# Replacements in an antibody Fv against prefoldin subunit 6

The target is prefoldin subunit 6 from Saccharomycetales: MSGKKELSLELEKLSKKYTELQTNINEIYIARQKLETQYQENKIVKEELDAIKSKKDSEEEKIFKLVGPVLLPQDLTESCLNVDKRIEFILKEIEKAEKNLVNTEKSIESTRDELIGVRTKLQGLAGSNSGVPAVPAS

The starting Fv, numbered sequentially along each chain: VH: QVQLQQWGAGLLKPSETLSLTCAVYGGSLLDAILSWIRQPPGKGLEWIGEIEGGVLINYNPSLKSRVTMSVDTSKNQFSLKVSSVTAADTAVYFCARYVRRKPEMLVWGKGTTVTVSS VL: QSVLTQPPSASGTPGQRVSISCSGSSSNIGRGSVWWYQQLPGTAPKLLIFDNNKRPSGVPDRFSGSKSGTSASLAISGLRSEDEADYYCAAKDRRPFTWVFGTGTKVTVL

Backbone model:
């Protein structure tokens, strides 16, 4: 029969794919923002721990001061290491999210081009009556 | 070179459907991005939505549930419908057209004033 | 929801340089290009700058645009009385996939 029905089905599939990619990129942006917030929170903790570590007076004595309910003392060196590991993990996750954004943007652009290409083929099957109107009398 | 003429009903009652049309002269619909933008009295510009290539539609999320855009290739026109209007929809409505690879060729319609009475 | 922030007004005397800021986010200005529009009273907007810093034919070179990070700026050098207008920035957002306009800046020539 005609390729018109085949092209119309392809147009519908590509339109759905385009919408799904737009949803996906929005989700990636949300996830990346959460990771950025976590990064900033851990950077603040790291800066506080580094300030404590750089003091030479009674730093060990001050580390054992507890606020509120009883908490176990923490080793300052181990706390710094744990925060460093969390920061490293968060930065790797941000990098993955950024790569995902770039790839998703490329997929959106590719899908846009395919959609327009399919629509152009459909317009060609409809014939020449789609011509450009003359300049209006304004 | 490309020119736009726009028209539609200018006075509406609440709950009615706003319907505007924009005719394109000297350019086609299907190689272009076709847009509607509105401006309430004394306020800034608000993008309503766009159609690219006659098939790619994006709407402003705050309006998406009430907005429909369409093209009529036989008349070289595109249109906007906004359902369930209220006084907040009172604005000057502009159509606009550009080609993705030539954004400097952007043209605007002259605007259509729409008033939603109470 | 998303909007680009501009100062509500700016002013200068003829010959001065006026700058208009436009603040956005990483999902709009930070990942895309910025456009600028001039709107004279009672008229439709006119494209002034596209792709951050490019001028359409017929736009004087005393209009210039720039972008850094999530912010953009329009500068008008050699201010003239005909520059008295409203100015809007715009950018494409990825969250969601829309165009967003700035809040607008009224430029007054004193």
């Amino acid at each position: 029969m005609s390729g018109k029905k085949e092209l119309s089905l392809e147009l519908e599939k590509l339109s759905k794919k385009y919408t799904e990619l737009q949803t996906n990129i929005n989700e990636i942006y949300i996830a990346r923002q959460k990771l950025e917030t976590q990064y900033q929170e851990n950077k603040i903790v790291k800066e506080e721990l580094d300030a404590i570590k750089s003091k030479k007076d009674s730093e060990e004595e001050k580390i054992f001061k507890l606020v509120g309910p009883v908490l176990l003392p923490q080793d300052l060196t181990e706390s710094c290491l744990n925060v460093d590991k969390r920061i490293e993990f968060i930065l790797k996750e941000i990098e993955k999210a950024e790569k995902n954004l770039v790839n998703t943007e490329k997929s959106i652009e590719s899908t846009r081009d395919e959609l327009i290409g399919v629509r152009t083929k459909l317009q060609g099957l409809a014939g020449s009556n789609s011509g450009v109107p003359a300049v209006p009398a304004s | 070179q490309v020119q736009l003429q726009q028209w539609g009903a200018g006075l509406l009652k609440p709950s009615e459907t706003l319907s505007l049309t924009c005719a394109v002269y000297g350019g086609s619909l299907l190689d272009a991005i076709l847009s509607w933008i509105r401006q309430p009295p004394g306020k800034g510009l608000e993008w309503i939505g766009e159609i690219e290539g006659g098939v790619l539609i994006n709407y402003n999320p705050s309006l998406k549930s009430r907005v429909t855009m369409s093209v009529d290739t036989s008349k070289n026109q595109f249109s906007l419908k906004v359902s369930s209007v209220t006084a907040a929809d009172t604005a000057v409505y502009f159509c606009a057209r550009y080609v993705r690879r030539k954004p400097e060729m952007l043209v605007w319609g002259k605007g259509t004033t729409v008033t939603v009475s109470s | 929801q998303s909007v680009l922030t501009q100062p509500p007004s700016a002013s200068g005397t003829p010959g001065q340089r006026v700058s208009i800021s436009c603040s956005g986010s990483s999902s709009n200005i930070g990942r895309g290009s910025v456009w600028w529009y001039q709107q004279l009273p009672g008229t439709a907007p006119k494209l002034l700058i596209f792709d951050n810093n490019k001028r359409p034919s017929g736009v004087p070179d005393r209009f210039s645009g720039s972008k850094s990070g999530t912010s953009a700026s329009l500068a008008i050098s050699g201010l003239r009385s005909e520059d008295e207008a409203d100015y809007y920035c715009a950018a494409k957002d990825r969250r969601p996939f829309t165009w967003v306009f700035g809040t607008g800046t009224k430029v007054t020539v004193l």

All structures and binding effects described here are predicted by computation rather than measured.

## Lysine and aspartate in place of heavy-chain Met105 and Leu106; alanine in place of light-chain Gly32

Predicted binding is reduced. None of the original residues touches the target consistently, and the mutant cannot be placed on it reliably, so contacts do not explain the loss. The starting Fv remains the parent sequence, on which the next mutant is built.

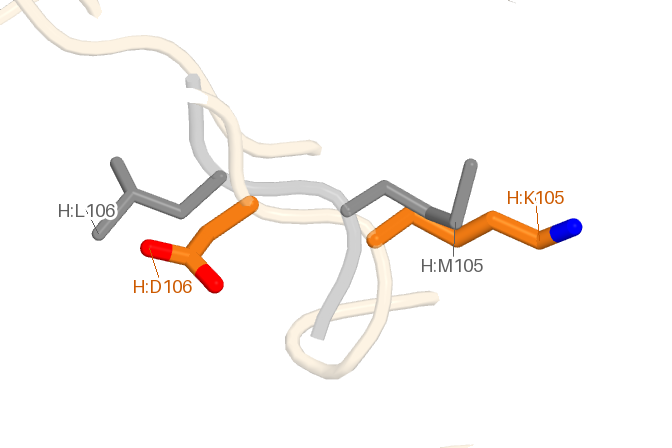
Heavy-chain Lys105 and Asp106, with no target residue near enough to draw; close-ups show old side chains gray, new ones orange and target residues blue. Only one of the repeated predictions is pictured each time, with dashes for its possible hydrogen bonds; the text goes by what most predictions agree on, which may be fewer bonds.

## Aspartates in place of heavy-chain Gly54 and Leu106

This pair improves predicted binding. In CDR-H2, Gly54 has no lasting contact, whereas Asp54 lies against target Arg119 and forms a salt bridge with it. Position 106 stays unengaged, although heavy-chain Arg101 gains a bridge to target Asp113. Pairing a carboxylate with the positive Arg119 plausibly helps, but neither replacement is tested alone. Both enter the parent sequence.

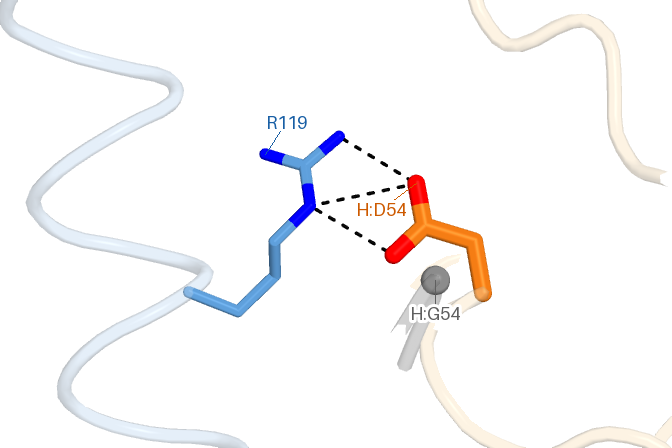
Aspartate in place of heavy-chain Gly54, beside target Arg119.

## Glycine in place of heavy-chain Arg101; serine and tyrosine in place of light-chain Arg95 and Phe97

Predicted binding is essentially unchanged. The Fv shifts, Gly101 gives up the bridge to target Asp113, and heavy-chain Glu52 stops packing against target Arg112. In CDR-L3, Ser95 keeps target Tyr29 but trades Ile30 and Gln33 for a hydrogen bond to Asn26. Tyr97 retains target Gln22 and Ile25 and adds Ile108. Gains and losses may cancel, and the parent sequence stays.

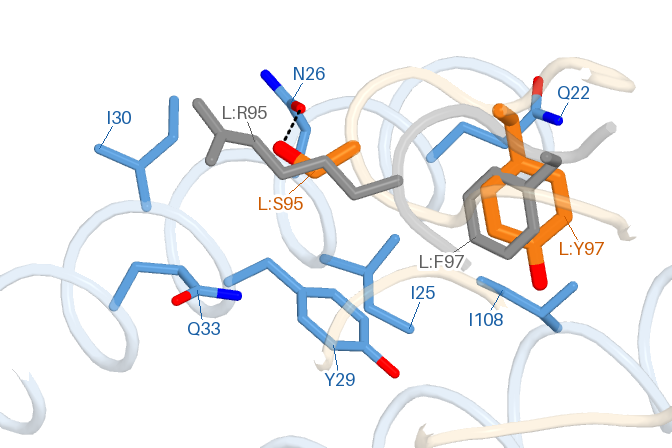
Light-chain replacements Ser95 and Tyr97, with target Gln22, Ile25, Asn26, Tyr29 and Ile108.

## Lysine in place of heavy-chain Glu52; arginine and lysine in place of light-chain Ser27 and Arg95

Here predicted binding is sharply reduced, and no dependable complex emerges. In the parent sequence, Glu52 forms a salt bridge with target Arg112, while both light-chain residues rest on target Tyr29. Lys52 would turn attraction into repulsion, a likely cause, though crowding near Tyr29 could contribute. The mutant is dropped.

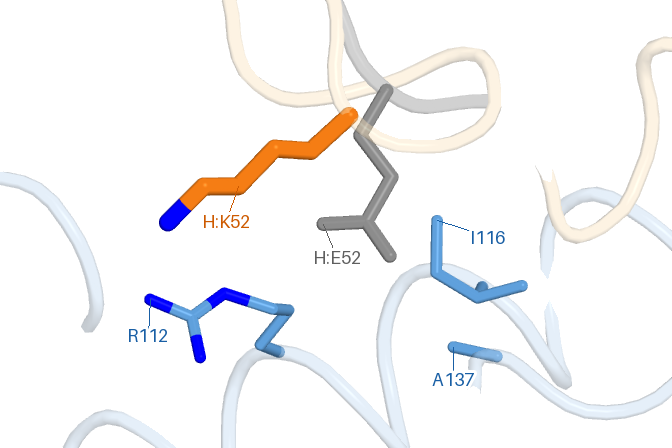
Lysine in place of heavy-chain Glu52, overlaid on the parent complex near target Arg112 and Ile116.

## Isoleucine, tryptophan and glutamine in place of heavy-chain Asp31, Leu56 and Val99

The result is reduced predicted binding, with the Fv's placement uncertain. Of the original residues, only Leu56 in CDR-H2 holds steady contacts, nestling among target Tyr18, Arg112, Leu115 and Ile116. Tryptophan may fit this largely hydrophobic patch poorly, although its effect is not isolated. Nothing is carried forward.

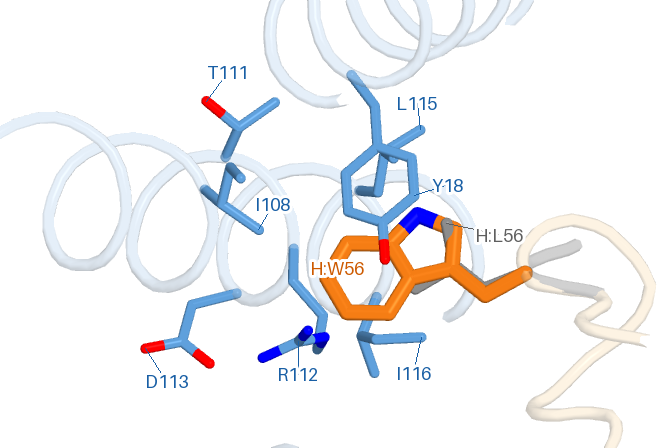
Tryptophan in place of heavy-chain Leu56, overlaid on the parent complex near target Tyr18, Arg112, Leu115 and Ile116.

## Isoleucine in place of heavy-chain Asp31; threonine and isoleucine in place of light-chain Arg94 and Phe97

Predicted binding falls steeply, leaving no trustworthy bound arrangement. Asp31 has no regular partner, but Arg94 lies against target Tyr29 and pairs with Glu105, while Phe97 covers target Gln22 and Ile25. Removing both a positive charge and an aromatic face from CDR-L3 may undermine its hold. The parent sequence stands.

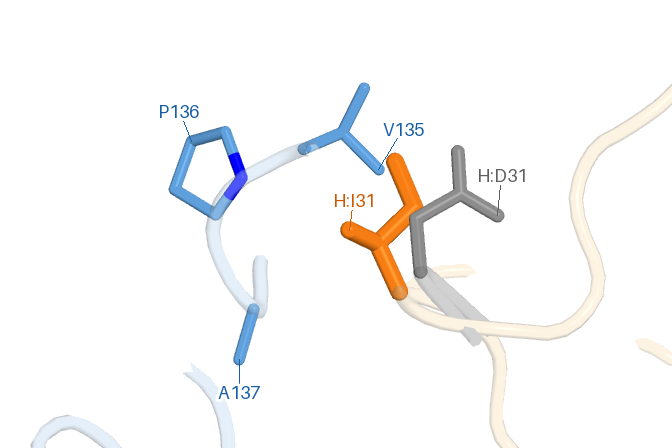
Isoleucine in place of heavy-chain Asp31, overlaid on the parent complex near target Val135, Pro136 and Ala137.

## Leucine, glycine and alanine in place of heavy-chain Glu52, Asp54 and Val99

This mutant has greatly reduced predicted binding and cannot be positioned with confidence. Val99 has no steady contact to lose, but Glu52 and Asp54 pair with target Arg112 and Arg119. Leucine and glycine cannot make those salt bridges, which suggests that the acidity of CDR-H2 matters. All three replacements are discarded.

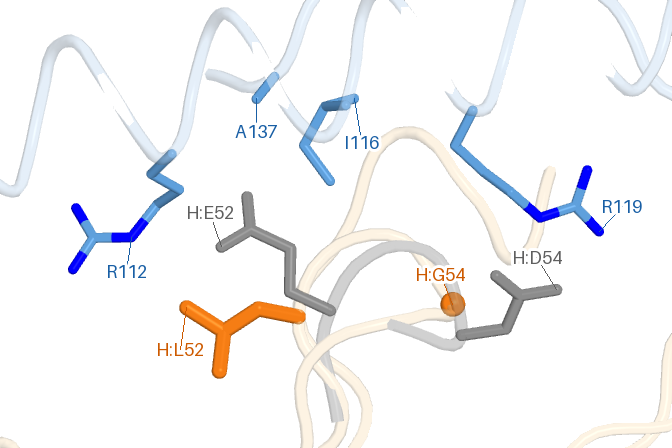
Heavy-chain replacements Leu52 and Gly54, overlaid on the parent complex near target Arg112, Ile116 and Arg119.

## Isoleucine and proline in place of heavy-chain Leu30 and Lys102; threonine in place of light-chain Ser27

Little changes in predicted binding. Ile30 keeps leucine's contacts with target Arg119 and Gln123, and Thr27 stays on target Tyr29, as conservative replacements often allow. Position 102 remains unengaged. The Fv shifts and heavy-chain Arg101 loses its bridge to target Asp113, with no evident net cost. The parent sequence is retained.

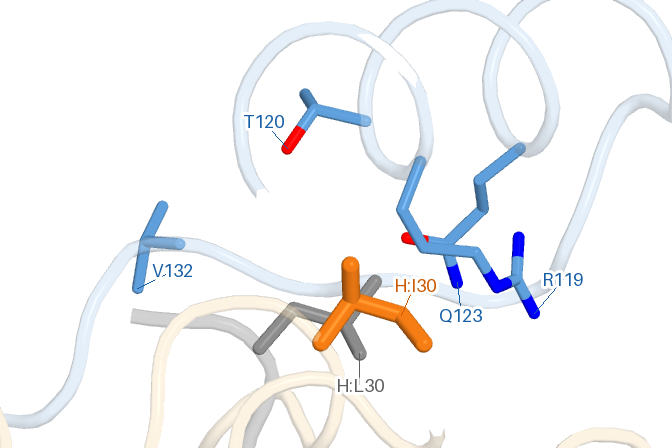
Isoleucine in place of heavy-chain Leu30, beside target Arg119 and Gln123.

## Valine and lysine in place of heavy-chain Ile33 and Met105

Predicted binding is again about the same. Neither position engages the target steadily, before or after. The bridge from heavy-chain Arg101 to target Asp113 disappears once more, suggesting that it contributes little. Neither replacement is adopted.

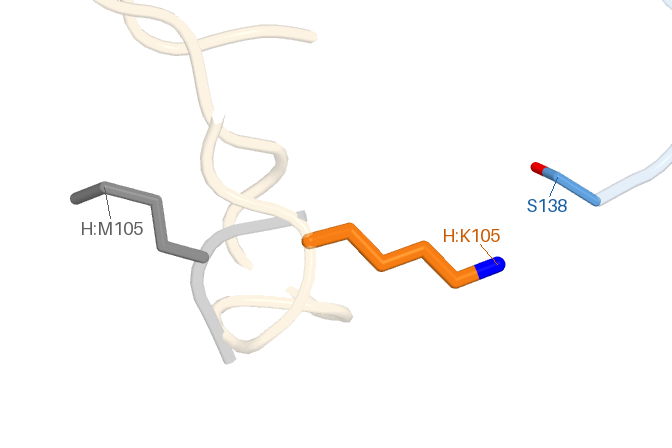
Lysine in place of heavy-chain Met105, with target Ser138.

## Methionine and phenylalanine in place of heavy-chain Leu56 and Arg100

A large reduction in predicted binding follows, with no convincing complex. Arg100 in CDR-H3 lies against target Arg112, so removing its like charge might look helpful, yet any such benefit is outweighed. Flexible methionine may fill the patch around target Tyr18 and Leu115 less well than branched leucine, or Arg100 may be useful despite the repulsion. The mutant is set aside.

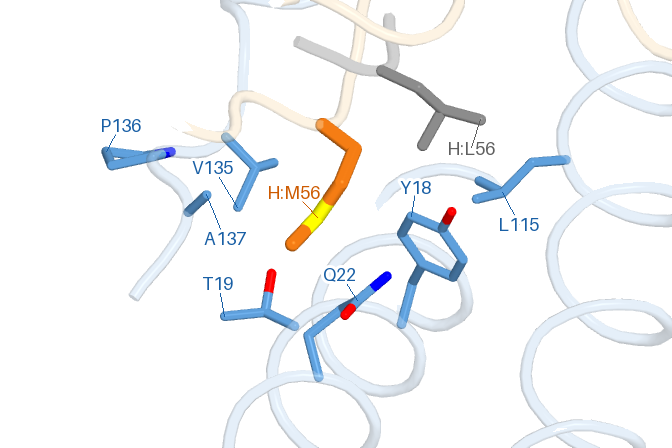
Methionine in place of heavy-chain Leu56, overlaid on the parent complex near target Tyr18, Gln22 and Leu115.

## Proline and glycine in place of heavy-chain Ile57 and Val99; phenylalanine in place of light-chain Pro96

Together these improve predicted binding. None of the old residues has a steady contact, and of the new ones only Phe96 grazes the target, at Asn26. Their neighbors rearrange, however. Heavy-chain Arg100 takes over the bridge to target Asp113 from heavy-chain Arg101, and light-chain Arg95 gains a hydrogen bond to target Asn26. Heavy-chain Glu52 and Arg100 both stop packing against target Arg112.

Proline restricts a backbone and glycine frees it, so the benefit may come from altered loop shapes. All three replacements join the parent sequence.

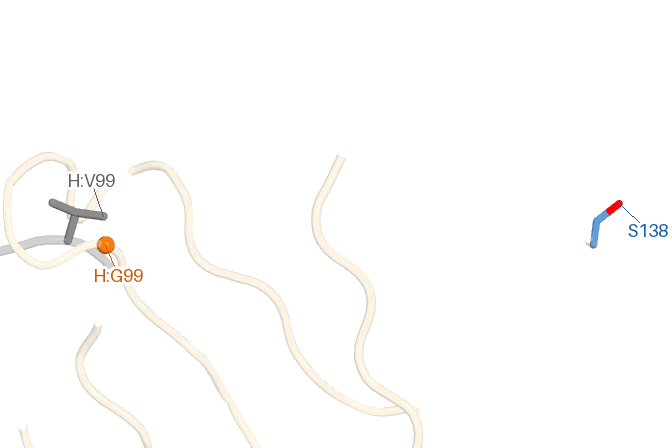
Glycine in place of heavy-chain Val99, with target Ser138.

## Lysine in place of heavy-chain Met105; proline in place of light-chain Phe96

Predicted binding is strongly reduced. Position 105 still has no lasting partner. Pro96 lacks the glancing contact with target Asn26, and light-chain Phe97 loses target Gln22. Since Lys105 is tolerated alongside heavy-chain Val33 in an earlier mutant, suspicion falls on proline reshaping CDR-L3, though the backgrounds differ. The parent sequence keeps Met105 and Phe96.

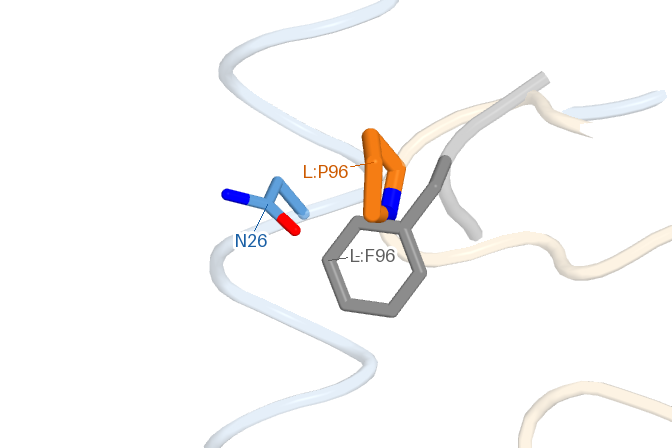
Proline in place of light-chain Phe96, beside target Asn26.

## Valine in place of heavy-chain Ile33; alanine in place of light-chain Gly32

The mutant shows improved predicted binding. Ile33 only brushes target Arg112, Val33 has no steady contact, and position 32 has none in either form. Elsewhere, heavy-chain Gln3 and Tyr25 lose contacts with target residues 133 to 135. These changes do not explain the gain. Both replacements appear in earlier discarded mutants, so their value may depend on context, and both now enter the parent sequence.

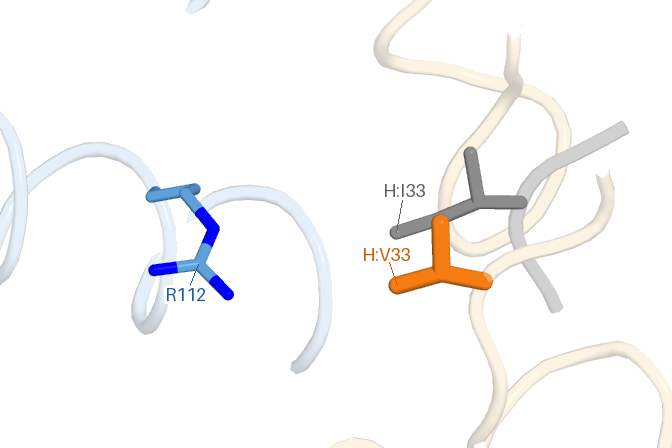
Valine in place of heavy-chain Ile33, near target Arg112.

## Serines in place of heavy-chain Arg100 and light-chain Arg31

Predicted binding is greatly reduced. Arg100 bridges to target Asp113 and lies against Ile116, whereas Ser100 does neither. Arg31 in CDR-L1 pairs with target Glu98 and Glu105, hydrogen-bonds to Tyr29, and packs against Tyr29 and Leu101. Ser31 merely skims Tyr29. The Fv shifts, and light-chain Arg94 gains contact with that tyrosine. Short, neutral serines probably cannot stand in for arginines reaching toward acidic partners, though each one's share is unknown. The parent sequence keeps both arginines.

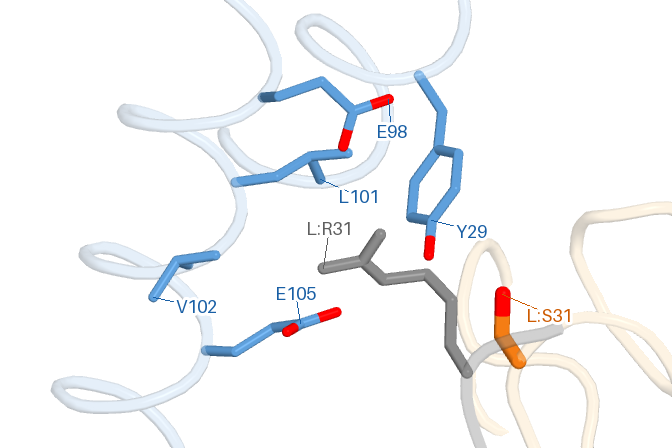
Serine in place of light-chain Arg31, with target Tyr29, Glu98, Leu101 and Glu105.

## Valine and tyrosine in place of heavy-chain Tyr59 and Arg100; leucine in place of light-chain Ser27

This combination reduces predicted binding severely. Position 59 remains unengaged, and Leu27 touches target Tyr29 as serine does. Tyr100 rests against target Arg112 without charge repulsion, but forfeits the Asp113 bridge and the Ile116 contact. Those losses are the most visible explanation, although the other replacements may contribute. None is kept.

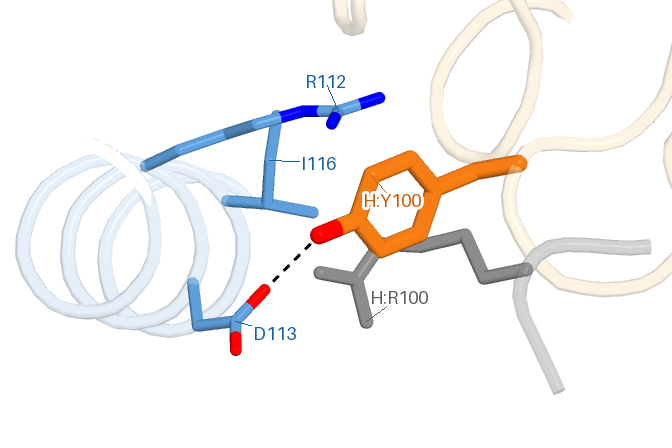
Tyrosine in place of heavy-chain Arg100, with target Arg112, Asp113 and Ile116.

## The resulting Fv and what the target favors

The best design carries heavy-chain Val33, Asp54, Pro57, Gly99 and Asp106, with light-chain Ala32 and Phe96. Its predicted binding is greatly improved over the start, and its interface is modelled with moderate confidence.

Its sequence: VH: QVQLQQWGAGLLKPSETLSLTCAVYGGSLLDAVLSWIRQPPGKGLEWIGEIEGDVLPNYNPSLKSRVTMSVDTSKNQFSLKVSSVTAADTAVYFCARYGRRKPEMDVWGKGTTVTVSS VL: QSVLTQPPSASGTPGQRVSISCSGSSSNIGRASVWWYQQLPGTAPKLLIFDNNKRPSGVPDRFSGSKSGTSASLAISGLRSEDEADYYCAAKDRRFFTWVFGTGTKVTVL

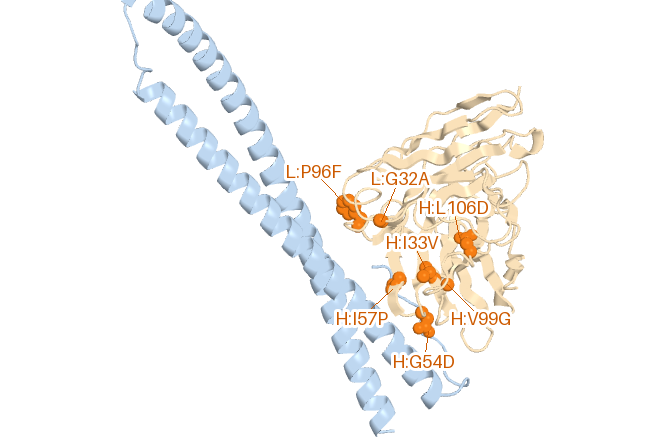
The whole final complex, with the target pale blue, the Fv pale orange and side chains that differ from the start as orange spheres.

The predictions favor complementary charges around hydrophobic contacts on the target's helices. On the heavy chain, that means acidic residues at 52 and 54 facing target Arg112 and Arg119, arginine at 100 reaching target Asp113, and leucine at 56 against target Tyr18, Leu115 and Ile116. Aliphatic residues at heavy-chain 30 and 55 add packing on target Arg119.

On the light chain, they favor arginine at 31 for target Glu98, Glu105 and Tyr29, and an aromatic ring at 97 over target Gln22, Ile25 and Ile108. Serine or threonine at light-chain 27 suits target Tyr29, and a hydrogen-bonding side chain at light-chain 95 suits target Asn26.

Because the replacements come in groups, these preferences are inferences. Still, the predictions argue against removing or reversing the CDR-H2 charges, exchanging heavy-chain Leu56 or Arg100, shortening light-chain Arg31, placing a large side chain at light-chain 27, or restoring proline at light-chain 96.